The binder covers a stretch of beta sheet and its neighbouring loops on a DUF3617 family protein from Sphingomicrobium. This surface is largely polar, with acidic and basic side chains scattered among small residues and a few aromatic rings.

Target sequence: MKHQLIITGALALALGACGGGTEEAAPAEEEAVAESLTPGAYELTLTTTSISSTDGTDPATALTMDDVVQRNICIGEDGQLPATALLEDGDTCELDSDRARRGRITQALTCTREGNGNLNLQVEGDFTADSIEGTVRTGTYFPGAGDYQLAQAFAATRTGDCS

Starting binder, an 88-residue miniprotein: QRELRDGGEFRLVMYPDPDDPDNPAEVEVNSKERPNGYLVLAKIKFYDPEDDEEDLIVRNRLFIVKTVDELIAALEEEFGAPVEIAEQ

A model of the two together, with the target as the first chain:
């Protein structure tokens, strides 16, 4: 329970008159702040905005500058962007941090790419009830060749119900 | 650890709130030698005091630096907070 909202049950009848018109924008936002994304189908795009080698060899990814990847994803009843939505195929990840509140999302993932080594993803963005956008920064830590840094812009907009 | 090395791991401490020195952030450092110095993954781990779920927040950053002192300076510039070597 996010204690601050008058609608929370913890403050109900005992106080009688909660909700004194105080703006609940502790994050200093002027607009309404979404608590989560609306469940449903979303069209996600990822656009490569930068990529560079960190070891002087060709990056071990098929992504190149300005590539656009499109996916359809389903956001479930938890109203959260699935951790897998932003991954390349074949990466196995653990979620080190997954925080979405006050219209902001932060995720940190530690991943393994079979045959290459570890990757770390940092997701940062802003969301409304039916849209989310932000950046994914990927850094590799490969003991062999193919080491790189990657940045992507992502955006997803609700298109309807999941089928 | 005062020296970066290939495959090195060590910890730093970051003090993001000068008014709460007893609540530092842990910085986990992993480094790998590269032609231009060391590729360093820094994972800054802290709890948001405004979060009633007590979820750990991790922010990671990559740097290419030659020394621990350069890494500390880069972290201090990036986060605007003092950083020092953690005691083991």
């Amino acid at each position: 329970m996010k204690h601050q909202l008058i609608i929370t049950g913890a403050l109900a009848l005992a106080l009688g008159a909660c909700g004194g018109g105080t703006e609940e924008a502790a994050p200093a936002e002027e607009e309404a702040v979404a608590e989560s994304l609306t469940p449903g189908a979303y069209e996600l795009t990822l656009t490569t905005t930068s990529i560079s080698s960190t070891d002087g060899t060709d990056p071990a990814t098929a992504l190149t500058m300005d590539d656009v990847v499109q996916r359809n994803i389903c956001i479930g009843e938890d109203g959260q962007l699935p951790a897998t939505a932003l991954l390349e195929d074949g990466d196995t990840c653990e979620l080190d941090s997954d925080r979405a509140r006050r219209g902001r999302i932060t995720q940190a993932l530690t991943c393994t790419r079979e045959g290459n080594g570890n990757l770390n993803l940092q997701v940062e963005g802003d969301f409304t009830a039916d849209s989310i956008e932000g950046t994914v920064r990927t850094g590799t830590y490969f003991p062999g060749a193919g080491d790189y840094q990657l940045a992507q812009a992502f955006a997803a907009t609700r298109t309807g119900d999941c089928s | 650890q005062r020296e970066l090395r290939d495959g090195g791991e060590f910890r730093l401490v970051m003090y993001p709130d000068p008014d709460d020195p007893d609540n530092p952030a842990e910085v986990e450092v992993n480094s790998k030698e590269r032609p231009n110095g060391y590729l360093v993954l820094a994972k800054i781990k802290f709890y948001d005091p405004e979060d009633d779920e007590e979820d750990l927040i991790v922010r990671n950053r990559l740097f290419i630096v030659k020394t621990v002192d350069e890494l500390i300076a880069a972290l201090e510039e990036e986060f605007g907070a003092p950083v020092e070597i953690a005691e083991q």

At the start, the binder's fourth strand runs along the target's sheet, its acidic loop faces a cluster of target arginines, and its second strand reaches the loop carrying the target's Y141 and D147. Every structure and outcome here comes from a prediction, so real binding may differ. Each variant is one change to the running best and is compared with it.

The binder change F46->Y outperforms the starting design in silico. Neither ring holds a steady contact with the target. Elsewhere, binder K32 gains a salt bridge to target D147 and a hydrogen bond to the F142 backbone, while binder N60 bonds to the backbone of target L121. The benefit may therefore be indirect. Y46 joins the running best.

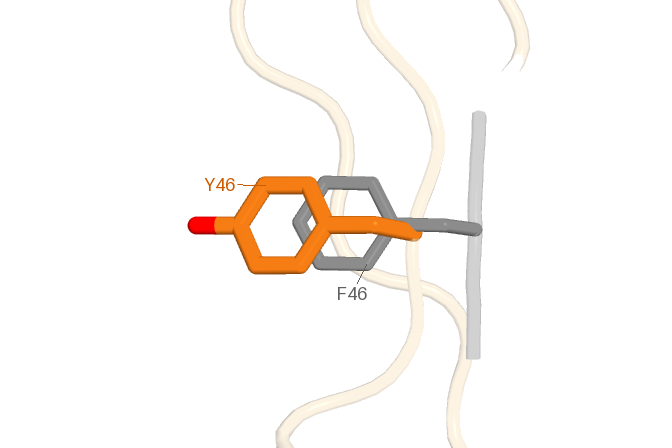
F46->Y, with no target residue near enough to draw; close-ups show old side chains in gray, new ones in orange and target residues in blue. These views use one predicted model apiece and draw its polar contacts as dashes; only those that persist from model to model count as bonds in the text.

With K43->R in the binder's third strand, predicted binding is essentially unchanged. Arginine keeps lysine's salt bridge to target D96 but not its hydrogen bond to T110. Either positive side chain appears to serve, and K43 stays.

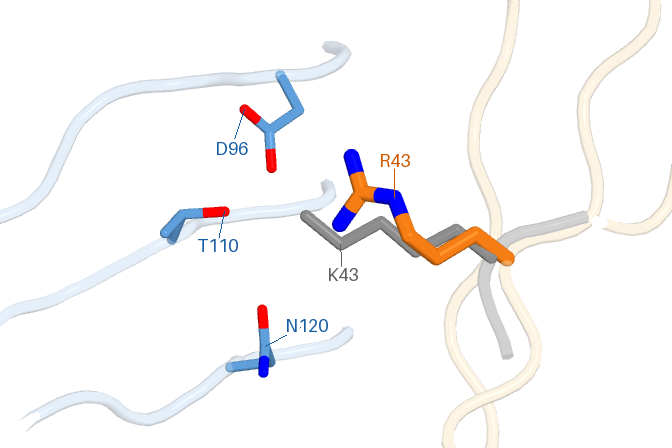
K43->R with target D96, T110 and N120.

Nearby, the binder change L41->K comes out behind in the prediction. Leucine rests against target N120, whereas lysine lies against Y141, and binder N60 loses hydrogen bonds to target L121 and Q122. The new charge finds no acidic partner, so a compact hydrophobic residue plausibly fits better. L41 is retained.

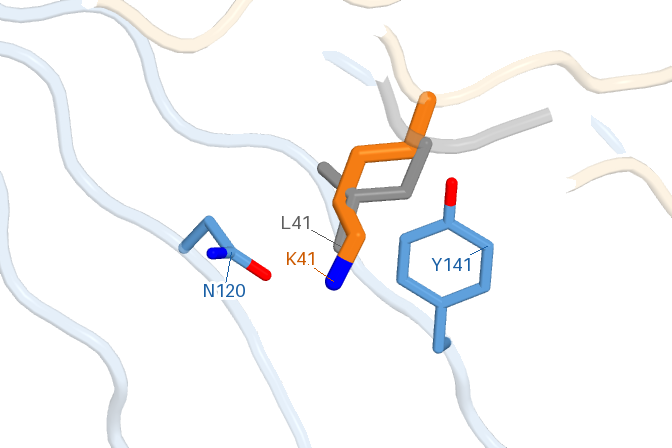
L41->K with target N120 and Y141.

Swapping binder L39->I makes no real difference in silico. Leucine touches target Y141, while isoleucine, which branches closer to the backbone, touches T54. One nonpolar contact seems to replace another of similar worth, and the change is set aside.

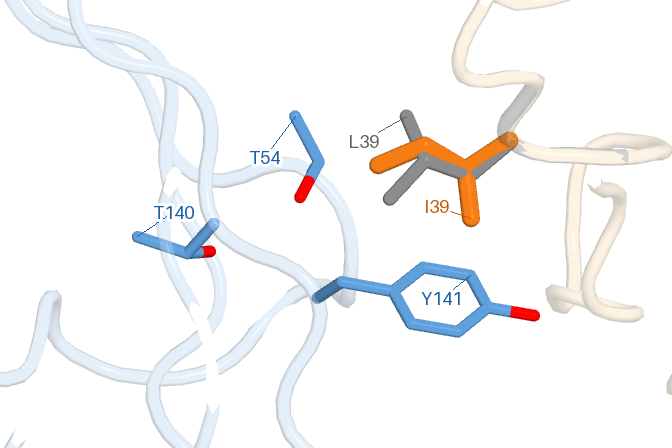
L39->I with target T54, T140 and Y141, the old binder overlaid on the new pose.

In the binder's fourth strand, V58->L comes out level with the running best. Both residues sit against target D96, S97 and A108, though the backbone hydrogen bond moves from S97 to Q122. The salt bridges from binder K32 to target D147 and binder K43 to target D96 disappear at no evident net cost. V58 remains.

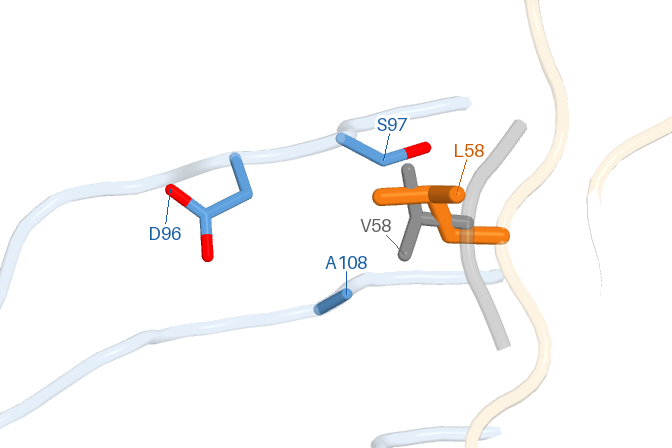
V58->L with target D96, S97 and A108.

Predicted binding holds steady after E50->N in the binder's acidic loop. Glutamate forms a salt bridge with target R102, which the shorter, neutral asparagine only grazes. This pair seems dispensable, perhaps because binder D48 also pairs with R102. The running best keeps E50.

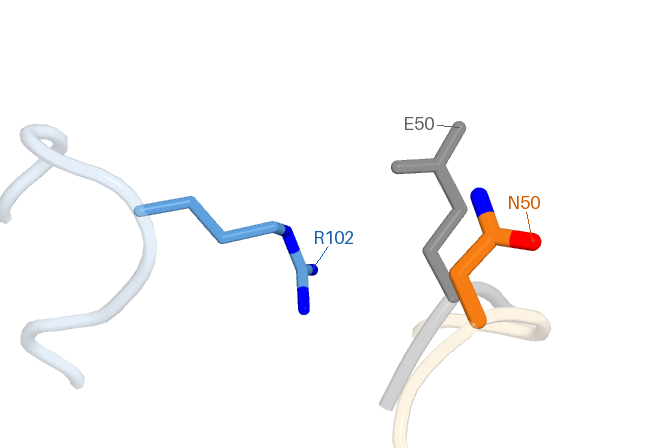
E50->N with target R102.

The binder change N60->R underperforms in silico. Asparagine hydrogen-bonds to target Q122 and the L121 backbone. Arginine keeps the backbone bond to Q122 and reaches much further, forming a salt bridge with target D96 and hydrogen bonds to T110, N120 and the L109 backbone. Meanwhile, binder K32 and R34 lose their bonds to the target's F142 backbone, and K32 loses D147. Fitting in the long side chain may strain the wider interface, so richer local contacts need not mean a better design. N60 stays.

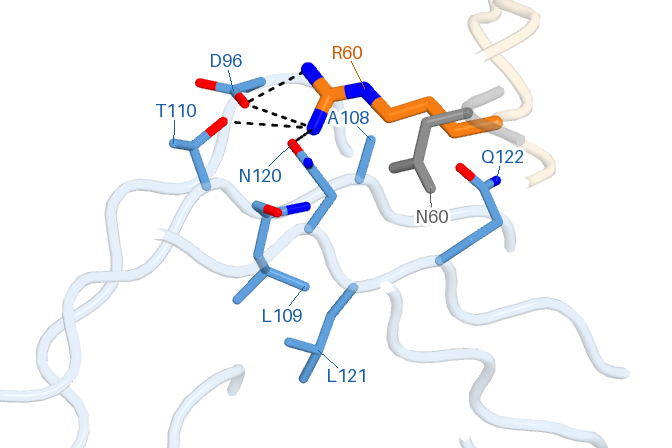
N60->R with target D96, A108, L109, T110, N120, L121 and Q122.

Next door, binder R59->K leaves predicted binding about the same. Arginine lies against target Q122 and forms a salt bridge with E124; lysine touches Q122 and T106 without that bridge. Binder R61 also faces E124, which may cushion the loss. The change is not kept.

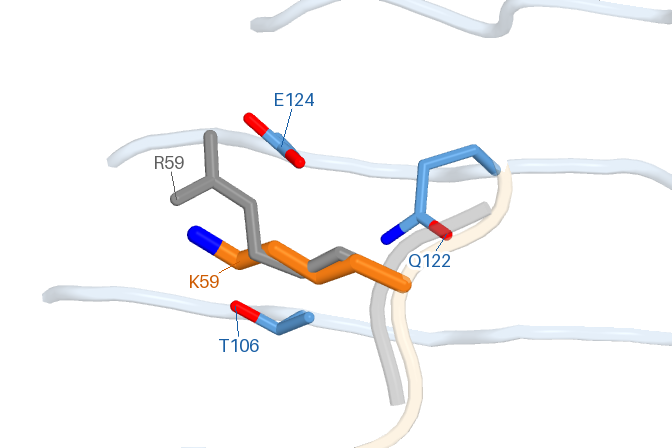
R59->K with target T106, Q122 and E124.

With the binder change L62->F, predicted binding is greatly improved. Leucine contacts target G139 and Q149, with a backbone hydrogen bond to the latter. Phenylalanine gives up that bond but spreads across N120, R137, T138, G139 and Q149 as the binder shifts its pose. Glycine has no side chain, so G139 likely leaves a shallow hollow that a flat ring covers better than leucine does. F62 enters the running best alongside Y46.

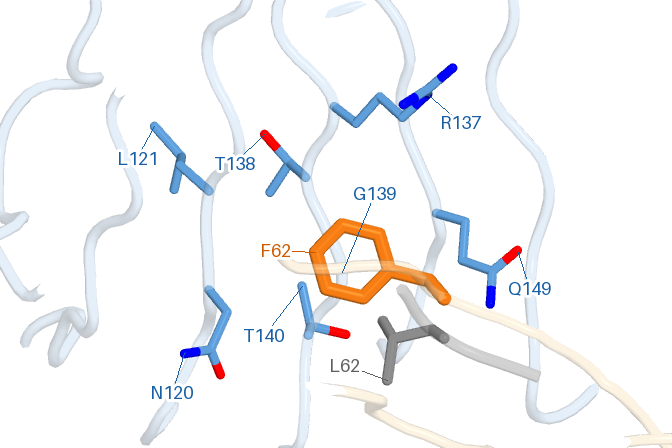
L62->F with target N120, L121, R137, T138, G139, T140 and Q149.

At the same binder position, F62->N comes out far behind in the prediction. The pose shifts again, and the broad contact shrinks to target G139, plus a restored backbone hydrogen bond to Q149. Leucine makes that bond too and also trails phenylalanine, which suggests that covering this patch matters more than the bond does. F62 is retained.

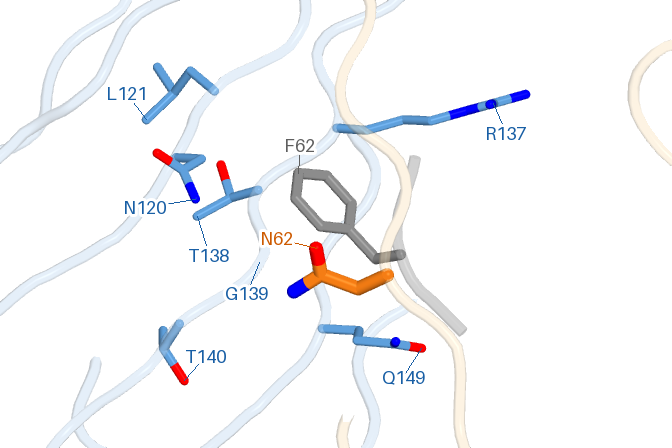
F62->N with target N120, L121, R137, T138, G139, T140 and Q149.

The binder change L39->K outperforms the running best in silico. Leucine here touches target T54 and Y141. Lysine keeps both, extends along D147 and Q149, forms a salt bridge with D147, and hydrogen-bonds to T54 and the backbones of T140 and Y148. The pose shifts, and binder K32 and R34 release the target's F142 backbone. Lysine probably suits this niche because its hydrocarbon stem does the work of leucine or isoleucine while its charged tip meets several oxygens. K39 is carried forward with Y46 and F62.

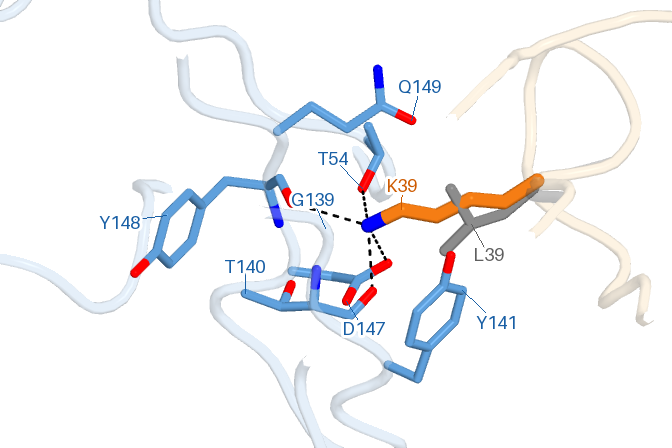
L39->K with target T54, G139, T140, Y141, D147, Y148 and Q149.

In a binder loop, G80->S leaves predicted binding unchanged. Neither glycine nor serine has a lasting contact with the target, so the added hydroxyl has little to offer the interface. G80 stays.

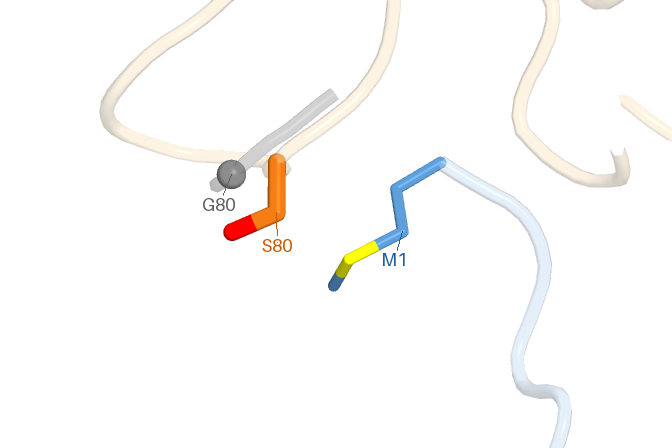
G80->S with target M1.

Binder R61->Y performs on a par with the running best in silico. Arginine forms a salt bridge with target E124 but also lies against the like-charged R137. Tyrosine only brushes E124, and the bridge between binder E78 and target R137 is lost too. Removing attraction and repulsion together may roughly cancel out. R61 remains.

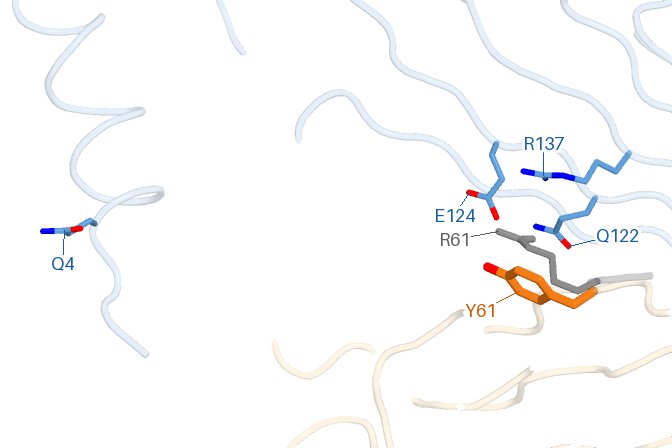
R61->Y with target Q4, Q122, E124 and R137.

Back in the binder's acidic loop, D48->E comes out even in the prediction. Aspartate pairs with target R102, while the longer glutamate pairs with and leans against R99. The arginine cluster apparently offers interchangeable partners, and D48 is kept.

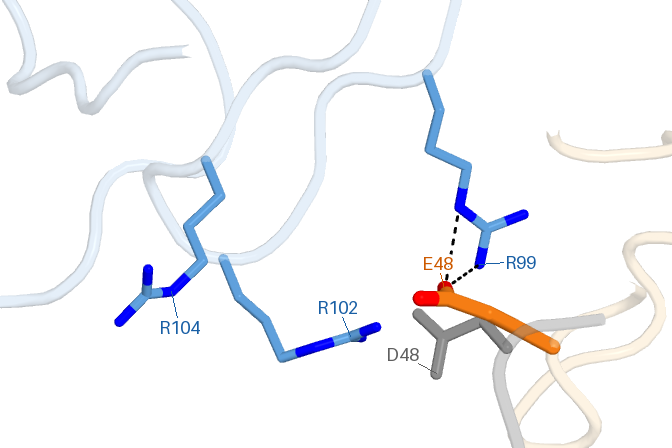
D48->E with target R99, R102 and R104.

Tried again, now with F62 and K39 present, binder V58->L leaves predicted binding much as it is. Leucine keeps valine's contacts with target S97 and A108, and adds a contact with D96 and a backbone hydrogen bond to Q122. However, binder L41 leaves target N120 and Y141, and binder N60 releases L121. Gains and losses seem to balance, so V58 stays.

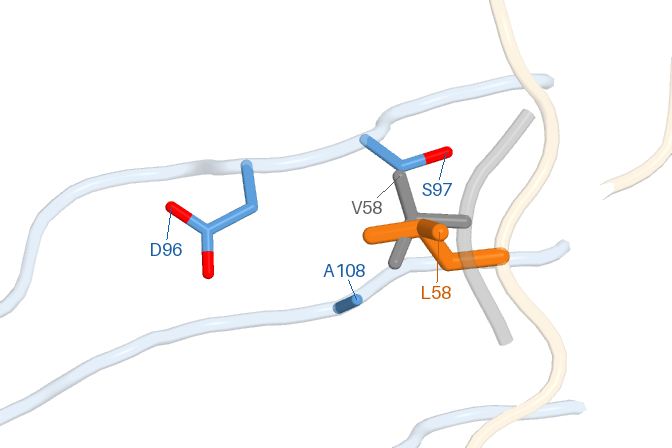
V58->L with target D96, S97 and A108.

Reversing a charge in the binder's helix, E77->K, has no appreciable effect on predicted binding. Neither side chain engages the target consistently, which probably explains the indifference. The change is not adopted.

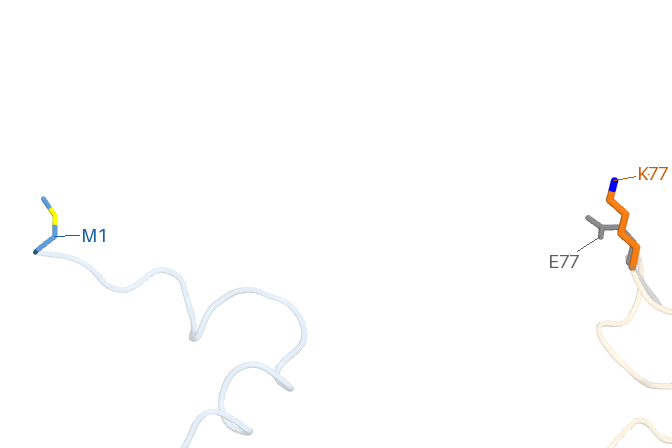
E77->K with target M1.

The best design overall combines F46->Y, L62->F and L39->K. It comes out far ahead of the start in the prediction, and its interface is modelled with confidence.

Best binder sequence: QRELRDGGEFRLVMYPDPDDPDNPAEVEVNSKERPNGYKVLAKIKYYDPEDDEEDLIVRNRFFIVKTVDELIAALEEEFGAPVEIAEQ

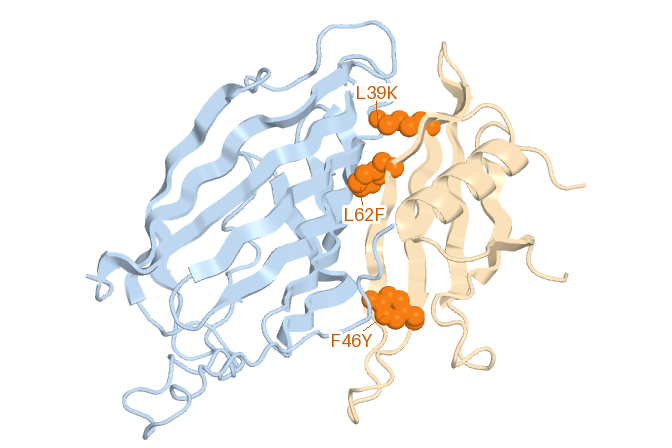
The whole final complex, with the target in pale blue, the binder in pale orange and side chains that differ from the start as orange spheres.

The predictions favor a binder whose strand lies along the target's sheet, with backbone hydrogen bonds from binder V58 and N60 to target S97 and Q122, and whose side chains fill two neighbouring sites. Above all, binder position 62 calls for a broad, flat residue such as phenylalanine over target G139. Position 39 does best with lysine, reaching target D147 and the nearby backbone oxygens. In support, the predictions prefer leucine at binder position 41 and the compact, polar asparagine at 60, and tyrosine at 46 helps without a steady contact of its own.

The surrounding charges are more forgiving. Acidic binder residues at 48, 50 and 51 complement target R99, R101 and R102, and arginines at binder positions 59 and 61 meet target E124, yet the single changes tried at 48, 50, 59 and 61 leave predicted binding about the same. What the predictions disfavor is a small polar residue at binder position 62, a lysine without a charge partner at 41, and a long arginine at 60, however many local contacts it makes.